Interviewer: The target is the bacterial DNA protection during starvation protein.

Target sequence: MHKTRNDLPLKTRTAVCKLLNERLSDLIDLKLQTKQAHWNVKGPSFIALHELFDEIAAVLEPLIDSTAERITALGGIAEGTVPVIAKRSSLEAYPLNIADGLDHVEALASAFGVAGKATRKSIDEADELGDADTADLFTGASRELDKQLWFLEAHLQADQ

Starting minibinder: GMGNLTPEQRQTRDHYAQLVAMDARLRARLGDEPRLAALYAMYDRILERWAARLRRFLSDGDIEAVADAVR

Computed backbone of the complex, before any changes:
Amino acid sequence: MHKTRNDLPLKTRTAVCKLLNERLSDLIDLKLQTKQAHWNVKGPSFIALHELFDEIAAVLEPLIDSTAERITALGGIAEGTVPVIAKRSSLEAYPLNIADGLDHVEALASAFGVAGKATRKSIDEADELGDADTADLFTGASRELDKQLWFLEAHLQADQ
Amino acid sequence: GMGNLTPEQRQTRDHYAQLVAMDARLRARLGDEPRLAALYAMYDRILERWAARLRRFLSDGDIEAVADAVR
């Protein structure tokens, strides 16, 4: 931990930065999985899903940035590179044996569900640790992940 | 005019038509639910981006004709 005039106790800042780095790894992995779907989608809805997945990936960027910068604002080190993410992410590996658009929507919906559940749990954990501002950050991220999951699932419910 | 499009221009037109068709199907199935406004706005942005690409070689009237054919 770097020295700071931030008034949260060192013990709180250390624990919250660990939690933030766990969610940071999930979000970076989720963005990459969303881009994976964007690159590889095929089928009758190709162009709509190709464009939608890129829009969804773009929504994740400010969430990643906000999470990483909260870590550094608390005196921590944001750990956002591939070797760390590969070990820390809560997400399952993205399937490499799918092509059809609805299969990609299913795979992304599953990944967003896992990330969303972890983020929602982190709201309570941050609050319990005594950092209401990080709990609020996770609340915003949780709502955004729920919204993107809902948009993905809307395509599974629509007549094709 | 639409009579002498290059293969790339025809592909752009066809992709726009597919986007219009998907947007129309989603709105017809899901309705004007206020909670879906952000999803519809996302599709509106996508459609405007592709309409802007079409404006390089089609008039606004031609673009609307493409949309009308699939709605």

Designer: All structures and binding effects here are predicted, not measured.

Interviewer: The binder's Q18, on helix 1, rests against target I47. What does Q18→V do?

Designer: Computed binding stays about level, so Q18 remains. Valine also meets I47, suggesting that either side chain offers enough nonpolar surface there.

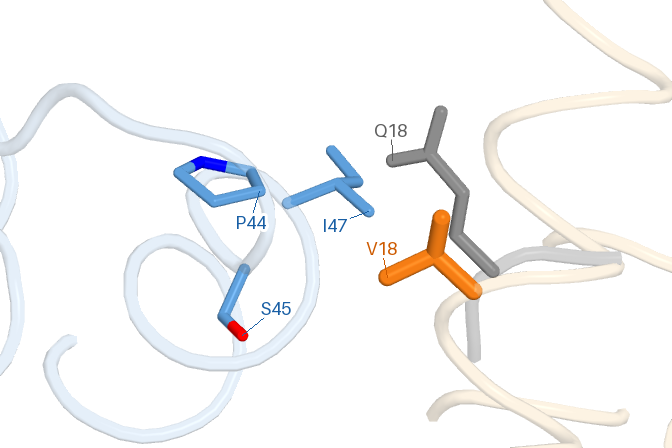
Q18→V near target P44, S45 and I47, with the old side chain gray, the new one orange and target residues blue. In every panel, a dashed line is a polar contact in that particular model; the text counts only contacts that most of the models share.

Interviewer: On helix 2, binder R45 forms a salt bridge with target E55. What about R45→K?

Designer: The mutant ranks about the same and is not kept. Lysine lies against E55 and preserves the bridge, so either positive side chain seems to serve.

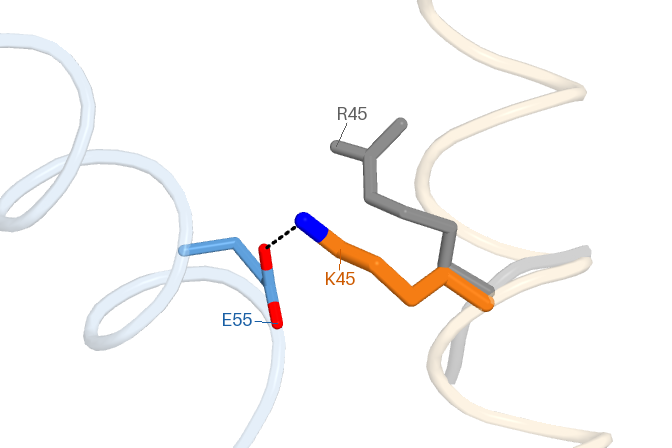
R45→K beside target E55.

Interviewer: Suppose Q18→V, beside target I47, comes with R25→T, where the arginine only grazes target D159?

Designer: The calculation has no real preference, so neither stays. Valine keeps the I47 contact, threonine has no lasting partner, and binder H15 picks up target F46. R25 probably contributes little in this design.

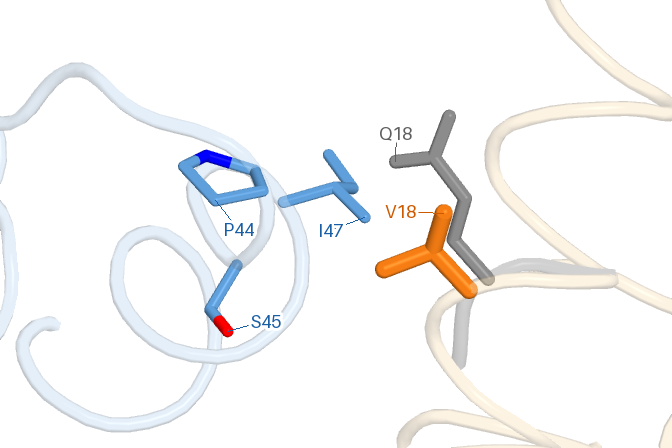
Q18→V with target P44, S45 and I47.

Interviewer: And R29→K with L39→I? The arginine skims target Q157, A158 and D159, while the leucine sits on target F151.

Designer: There is little predicted change, and the starting design stands. Isoleucine retains F151, the lysine and binder L26 meet target A158, and binder L30 reaches target Q157. Extra contacts need not improve the ranking.

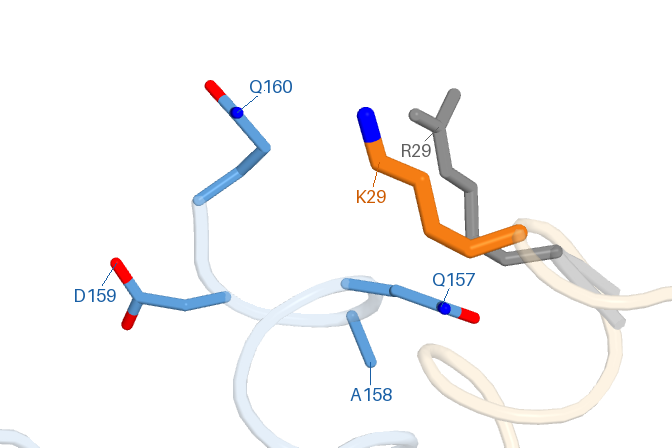
R29→K near target Q157, A158, D159 and Q160.

Interviewer: What if Q18→E puts a charge where glutamine touches target I47?

Designer: It is expected to make little difference and is dropped. Glutamate still touches I47, and binder R29 gains a hydrogen bond to the backbone of target A154. Position 18 appears tolerant.

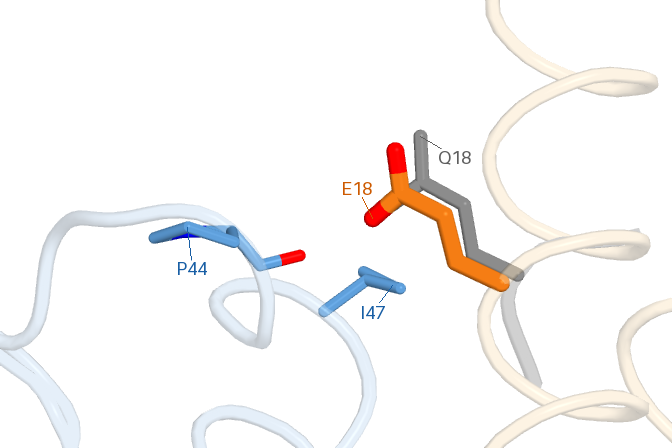
Q18→E near target P44 and I47.

Interviewer: Binder A38 leans on target F151. How does A38→G fare?

Designer: Computed binding goes up, making this the best design so far. Glycine hardly reaches F151, while binder Y43 gains contact with target A48. Glycine usually destabilizes a helix, but losing the methyl group may let this one settle better against the target.

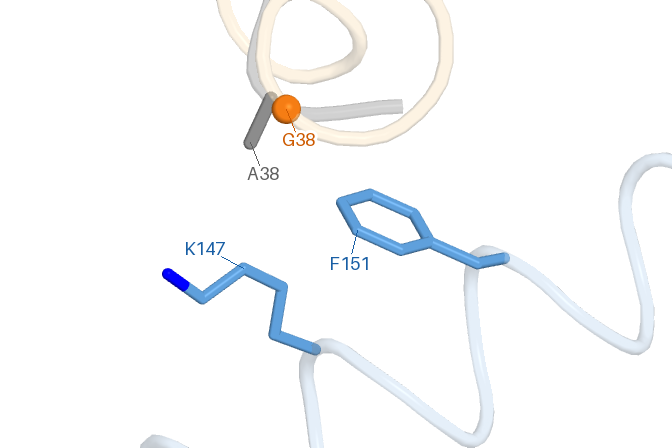
A38→G beside target K147 and F151.

Interviewer: On that background, what about R45→Y with W50→Y? The arginine pairs with target E55, and the tryptophan covers target I47 and E51.

Designer: The pair ranks about level and is set aside. Y45 touches E55 without a salt bridge, while Y50 keeps both contacts and hydrogen-bonds to E51. Binder L30 and Y43 gain target A158 and L52, respectively, but binder M42 loses E55. Gains and losses may cancel.

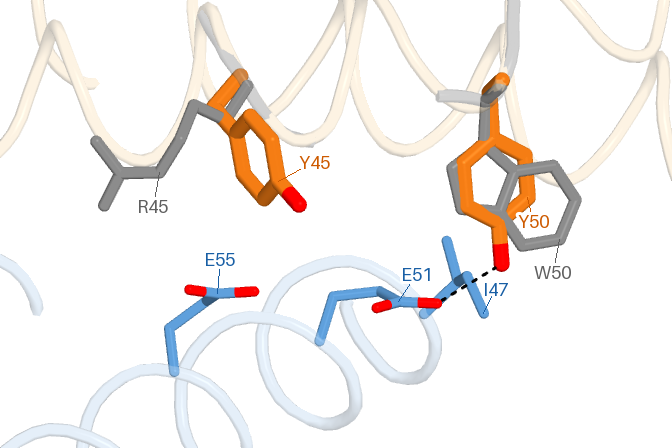
W50→Y and R45→Y with target I47, E51 and E55.

Interviewer: Take E33→W with W50→R. The loop glutamate has no steady partner, and W50 lies on target I47 and E51.

Designer: That is a predicted loss, so both are dropped. W33 finds no partner either. R50 touches I47 and forms a salt bridge with E51, and binder Y43 settles against target H155. A charge pair may not replace an aromatic face, though W33 could also be responsible.

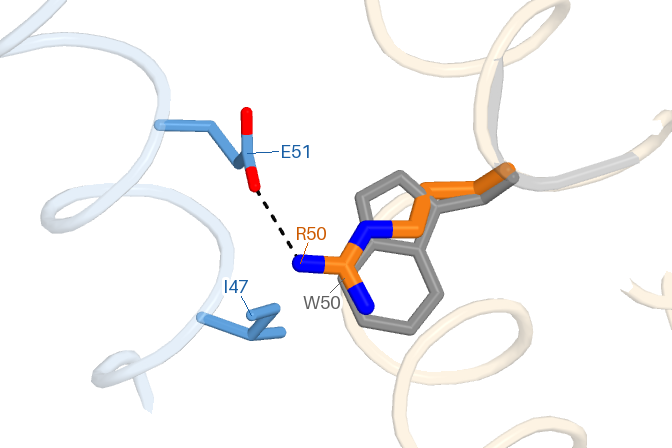
W50→R beside target I47 and E51.

Interviewer: What about M22→R with L39→A? The methionine contacts target A48 and H155, and the leucine target F151 and H155.

Designer: Computed binding goes far down, and the mutant is discarded. It has no reliable bound arrangement from which to read contacts. Burying a charge while shrinking a hydrophobic side chain plausibly disrupts the center of the interface.

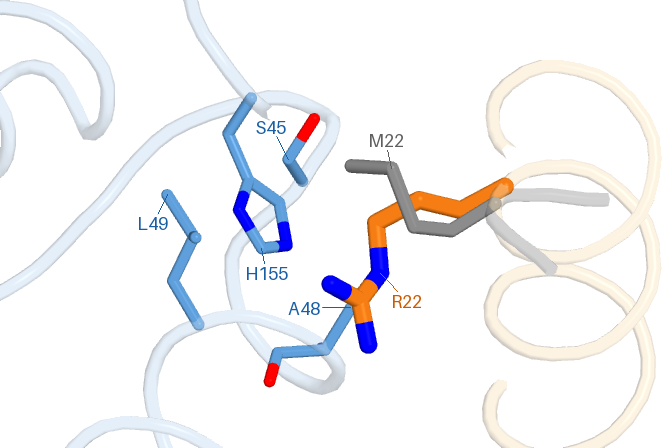
M22→R, overlaid on the earlier design's pose, near target S45, A48, L49 and H155.

Interviewer: And M22→I with L39→Y, at those same two neighbors of target H155?

Designer: This ranks far lower, so M22 and L39 stay. The binder's placement is again uncertain. Neither substitution adds charge, so shape may matter: isoleucine branches near the backbone, and tyrosine is bulkier than leucine. Either could be at fault.

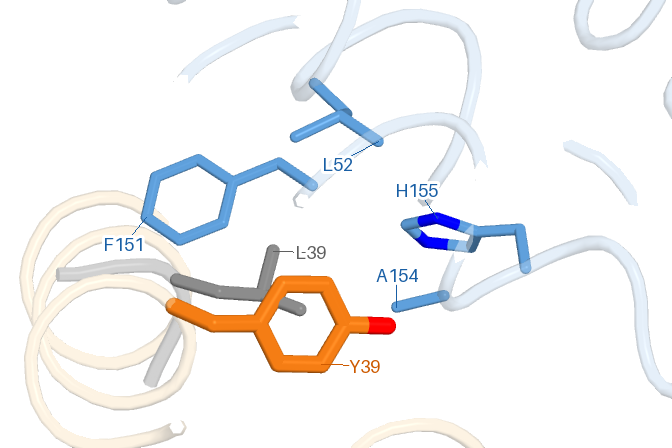
L39→Y among target L52, F151, A154 and H155.

Interviewer: How about L30→F with W50→Y? The leucine touches target A154, and the tryptophan target I47 and E51.

Designer: A large predicted gain makes this the best design so far. F30 spans target A154 and Q157, while Y50 keeps the old contacts and hydrogen-bonds to E51. Binder R25, L26 and Y43 gain target A158, A154 and L52, respectively. The larger F30 may seat helix 1 more snugly, and the Y50 hydroxyl suits a carboxylate, but neither substitution is tested alone.

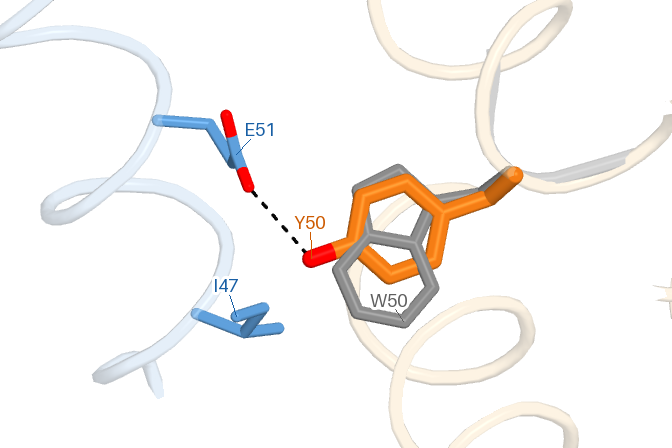
W50→Y beside target I47 and E51.

Interviewer: From there, what do R10→Q and L19→I do? The arginine makes no persistent contact, and the leucine meets target I47 and A48.

Designer: The calculation favors them, and both join the best design so far. Q10 stays off the target, and I19 holds the same partners. Binder M22 gains target L49 and binder M42 gains target L52, while binder Y43 leaves A48. Isoleucine may adjust the nearby packing, though Q10 could contribute.

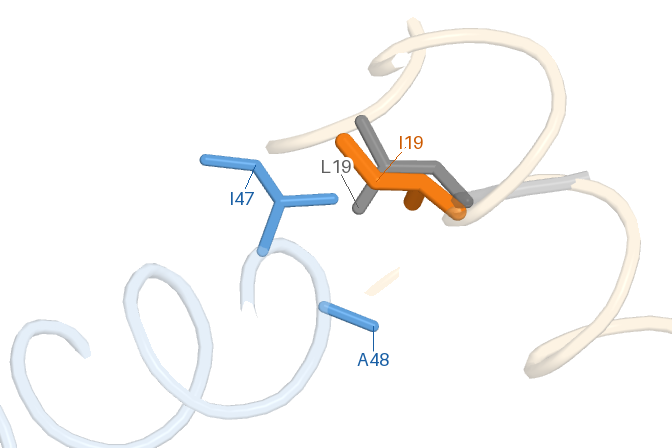
L19→I against target I47 and A48.

Interviewer: Binder R45 still pairs with target E55. Does R45→K matter in this setting?

Designer: Computed binding is essentially unchanged, and arginine stays. Lysine again touches E55 and keeps the salt bridge, which probably explains the tie.

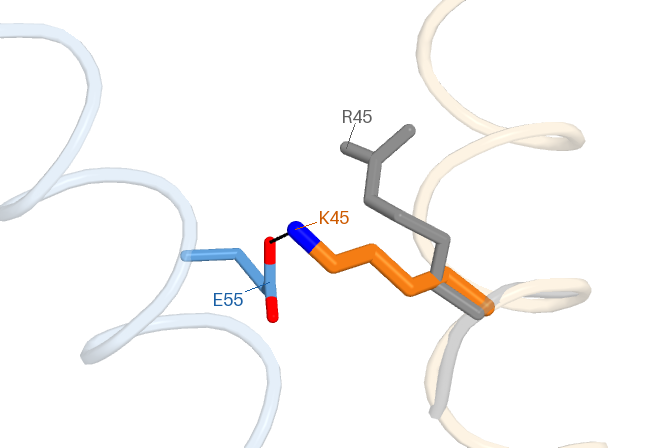
R45→K next to target E55.

Interviewer: Consider I19→M with R25→T. The isoleucine sits on target I47 and A48, and the arginine now rests on target A158.

Designer: They are expected to hurt badly and are not kept. Methionine retains both partners, but threonine scarcely reaches A158. R25 may matter more now that it has a firm contact, or flexible methionine may fit less well. The pair cannot separate these explanations.

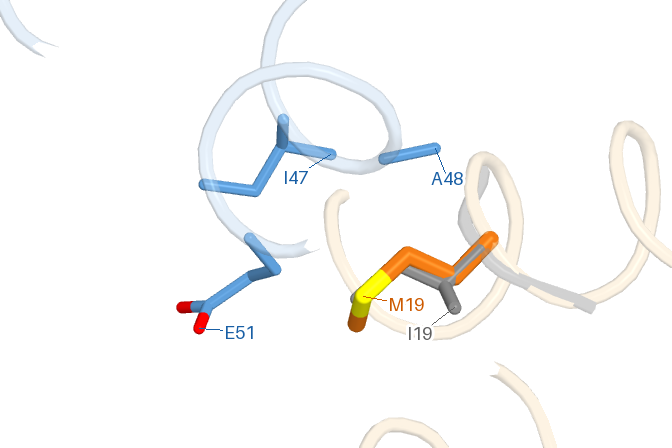
I19→M near target I47, A48 and E51.

Interviewer: What of R35→F with I46→L? The arginine lies along target W150, and the isoleucine against target E51 and E55.

Designer: The predicted loss is large, so neither carries forward. F35 keeps W150, but L46 holds only E51. Binder Y43 loses its packing against target L52 and H155, and binder M22 leaves target L49. New contacts from binder Q18 to target P44 and from Y43 to target A48 apparently cannot offset the disturbed center.

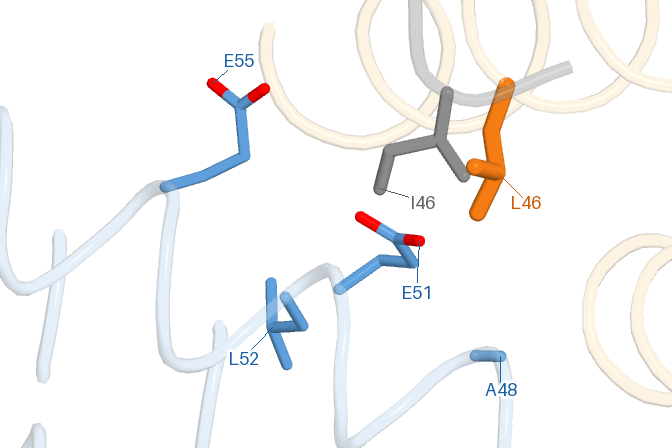
I46→L among target A48, E51, L52 and E55.

Interviewer: And I46→M alone, replacing that isoleucine on target E51 and E55?

Designer: It ranks lower, so isoleucine remains. Methionine keeps E51 but trades E55 for target L52, which binder M42 and Y43 both lose. Y43 gains target A48, and binder M22 loses target L49. The longer side chain seems to displace its neighbors.

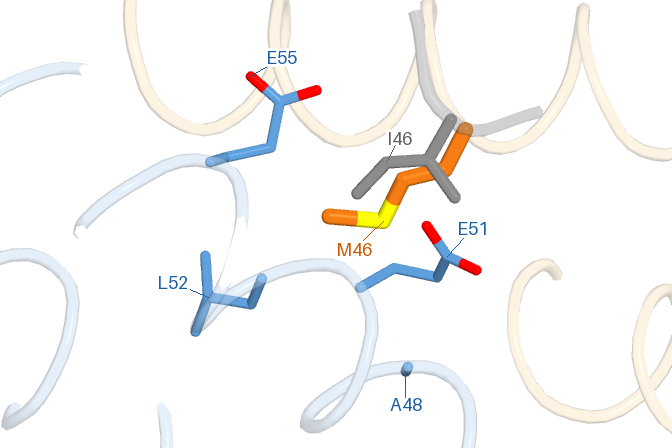
I46→M among target A48, E51, L52 and E55.

Interviewer: What happens with L26→E and L39→F? Both leucines touch target H155, with L26 also on target A154 and L39 on target F151.

Designer: The calculation strongly disfavors this mutant, and it is dropped. No dependable placement emerges. A buried carboxylate, an oversized ring or both could spoil the fit around H155.

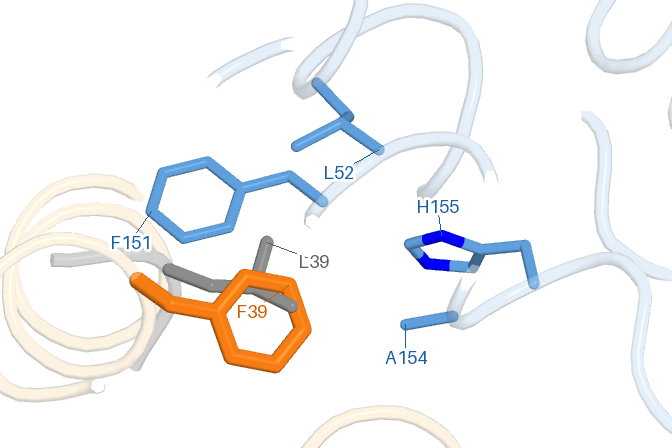
L39→F among target L52, F151, A154 and H155.

Interviewer: Which design is best overall?

Designer: The one carrying R10→Q, L19→I, L30→F, A38→G and W50→Y. Its predicted binding is far better than the start's, and its interface is modelled with confidence.

Its sequence: GMGNLTPEQQQTRDHYAQIVAMDARLRARFGDEPRLAGLYAMYDRILERYAARLRRFLSDGDIEAVADAVR

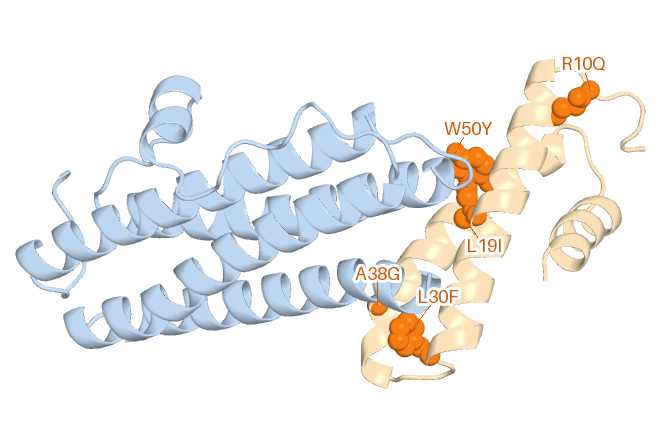
The final complex, with the target pale blue, the binder pale orange and side chains that differ from the start as orange spheres.

Interviewer: What does this target want from a binder?

Designer: The predictions favor a closely fitted hydrophobic center. Binder I19 and M22 cover the target stretch from I47 to L49. Binder L26, L36, L39, M42 and Y43 cover the target patch of L52, W150, F151, A154 and H155, with Y43 hydrogen-bonding to H155.

Around that center, they favor glycine at binder position 38, isoleucine at 46, and phenylalanine at 30 together with tyrosine at 50. The target's acidic E51 and E55 are met by the Y50 hydroxyl and by positive side chains at binder positions 45 and 49, although 45 tolerates change, as does 18.

They disfavor methionine at binder position 46. Judging only from paired substitutions, they also argue against charge at 22 or 26, a much smaller or larger residue at 39, and arginine at 50.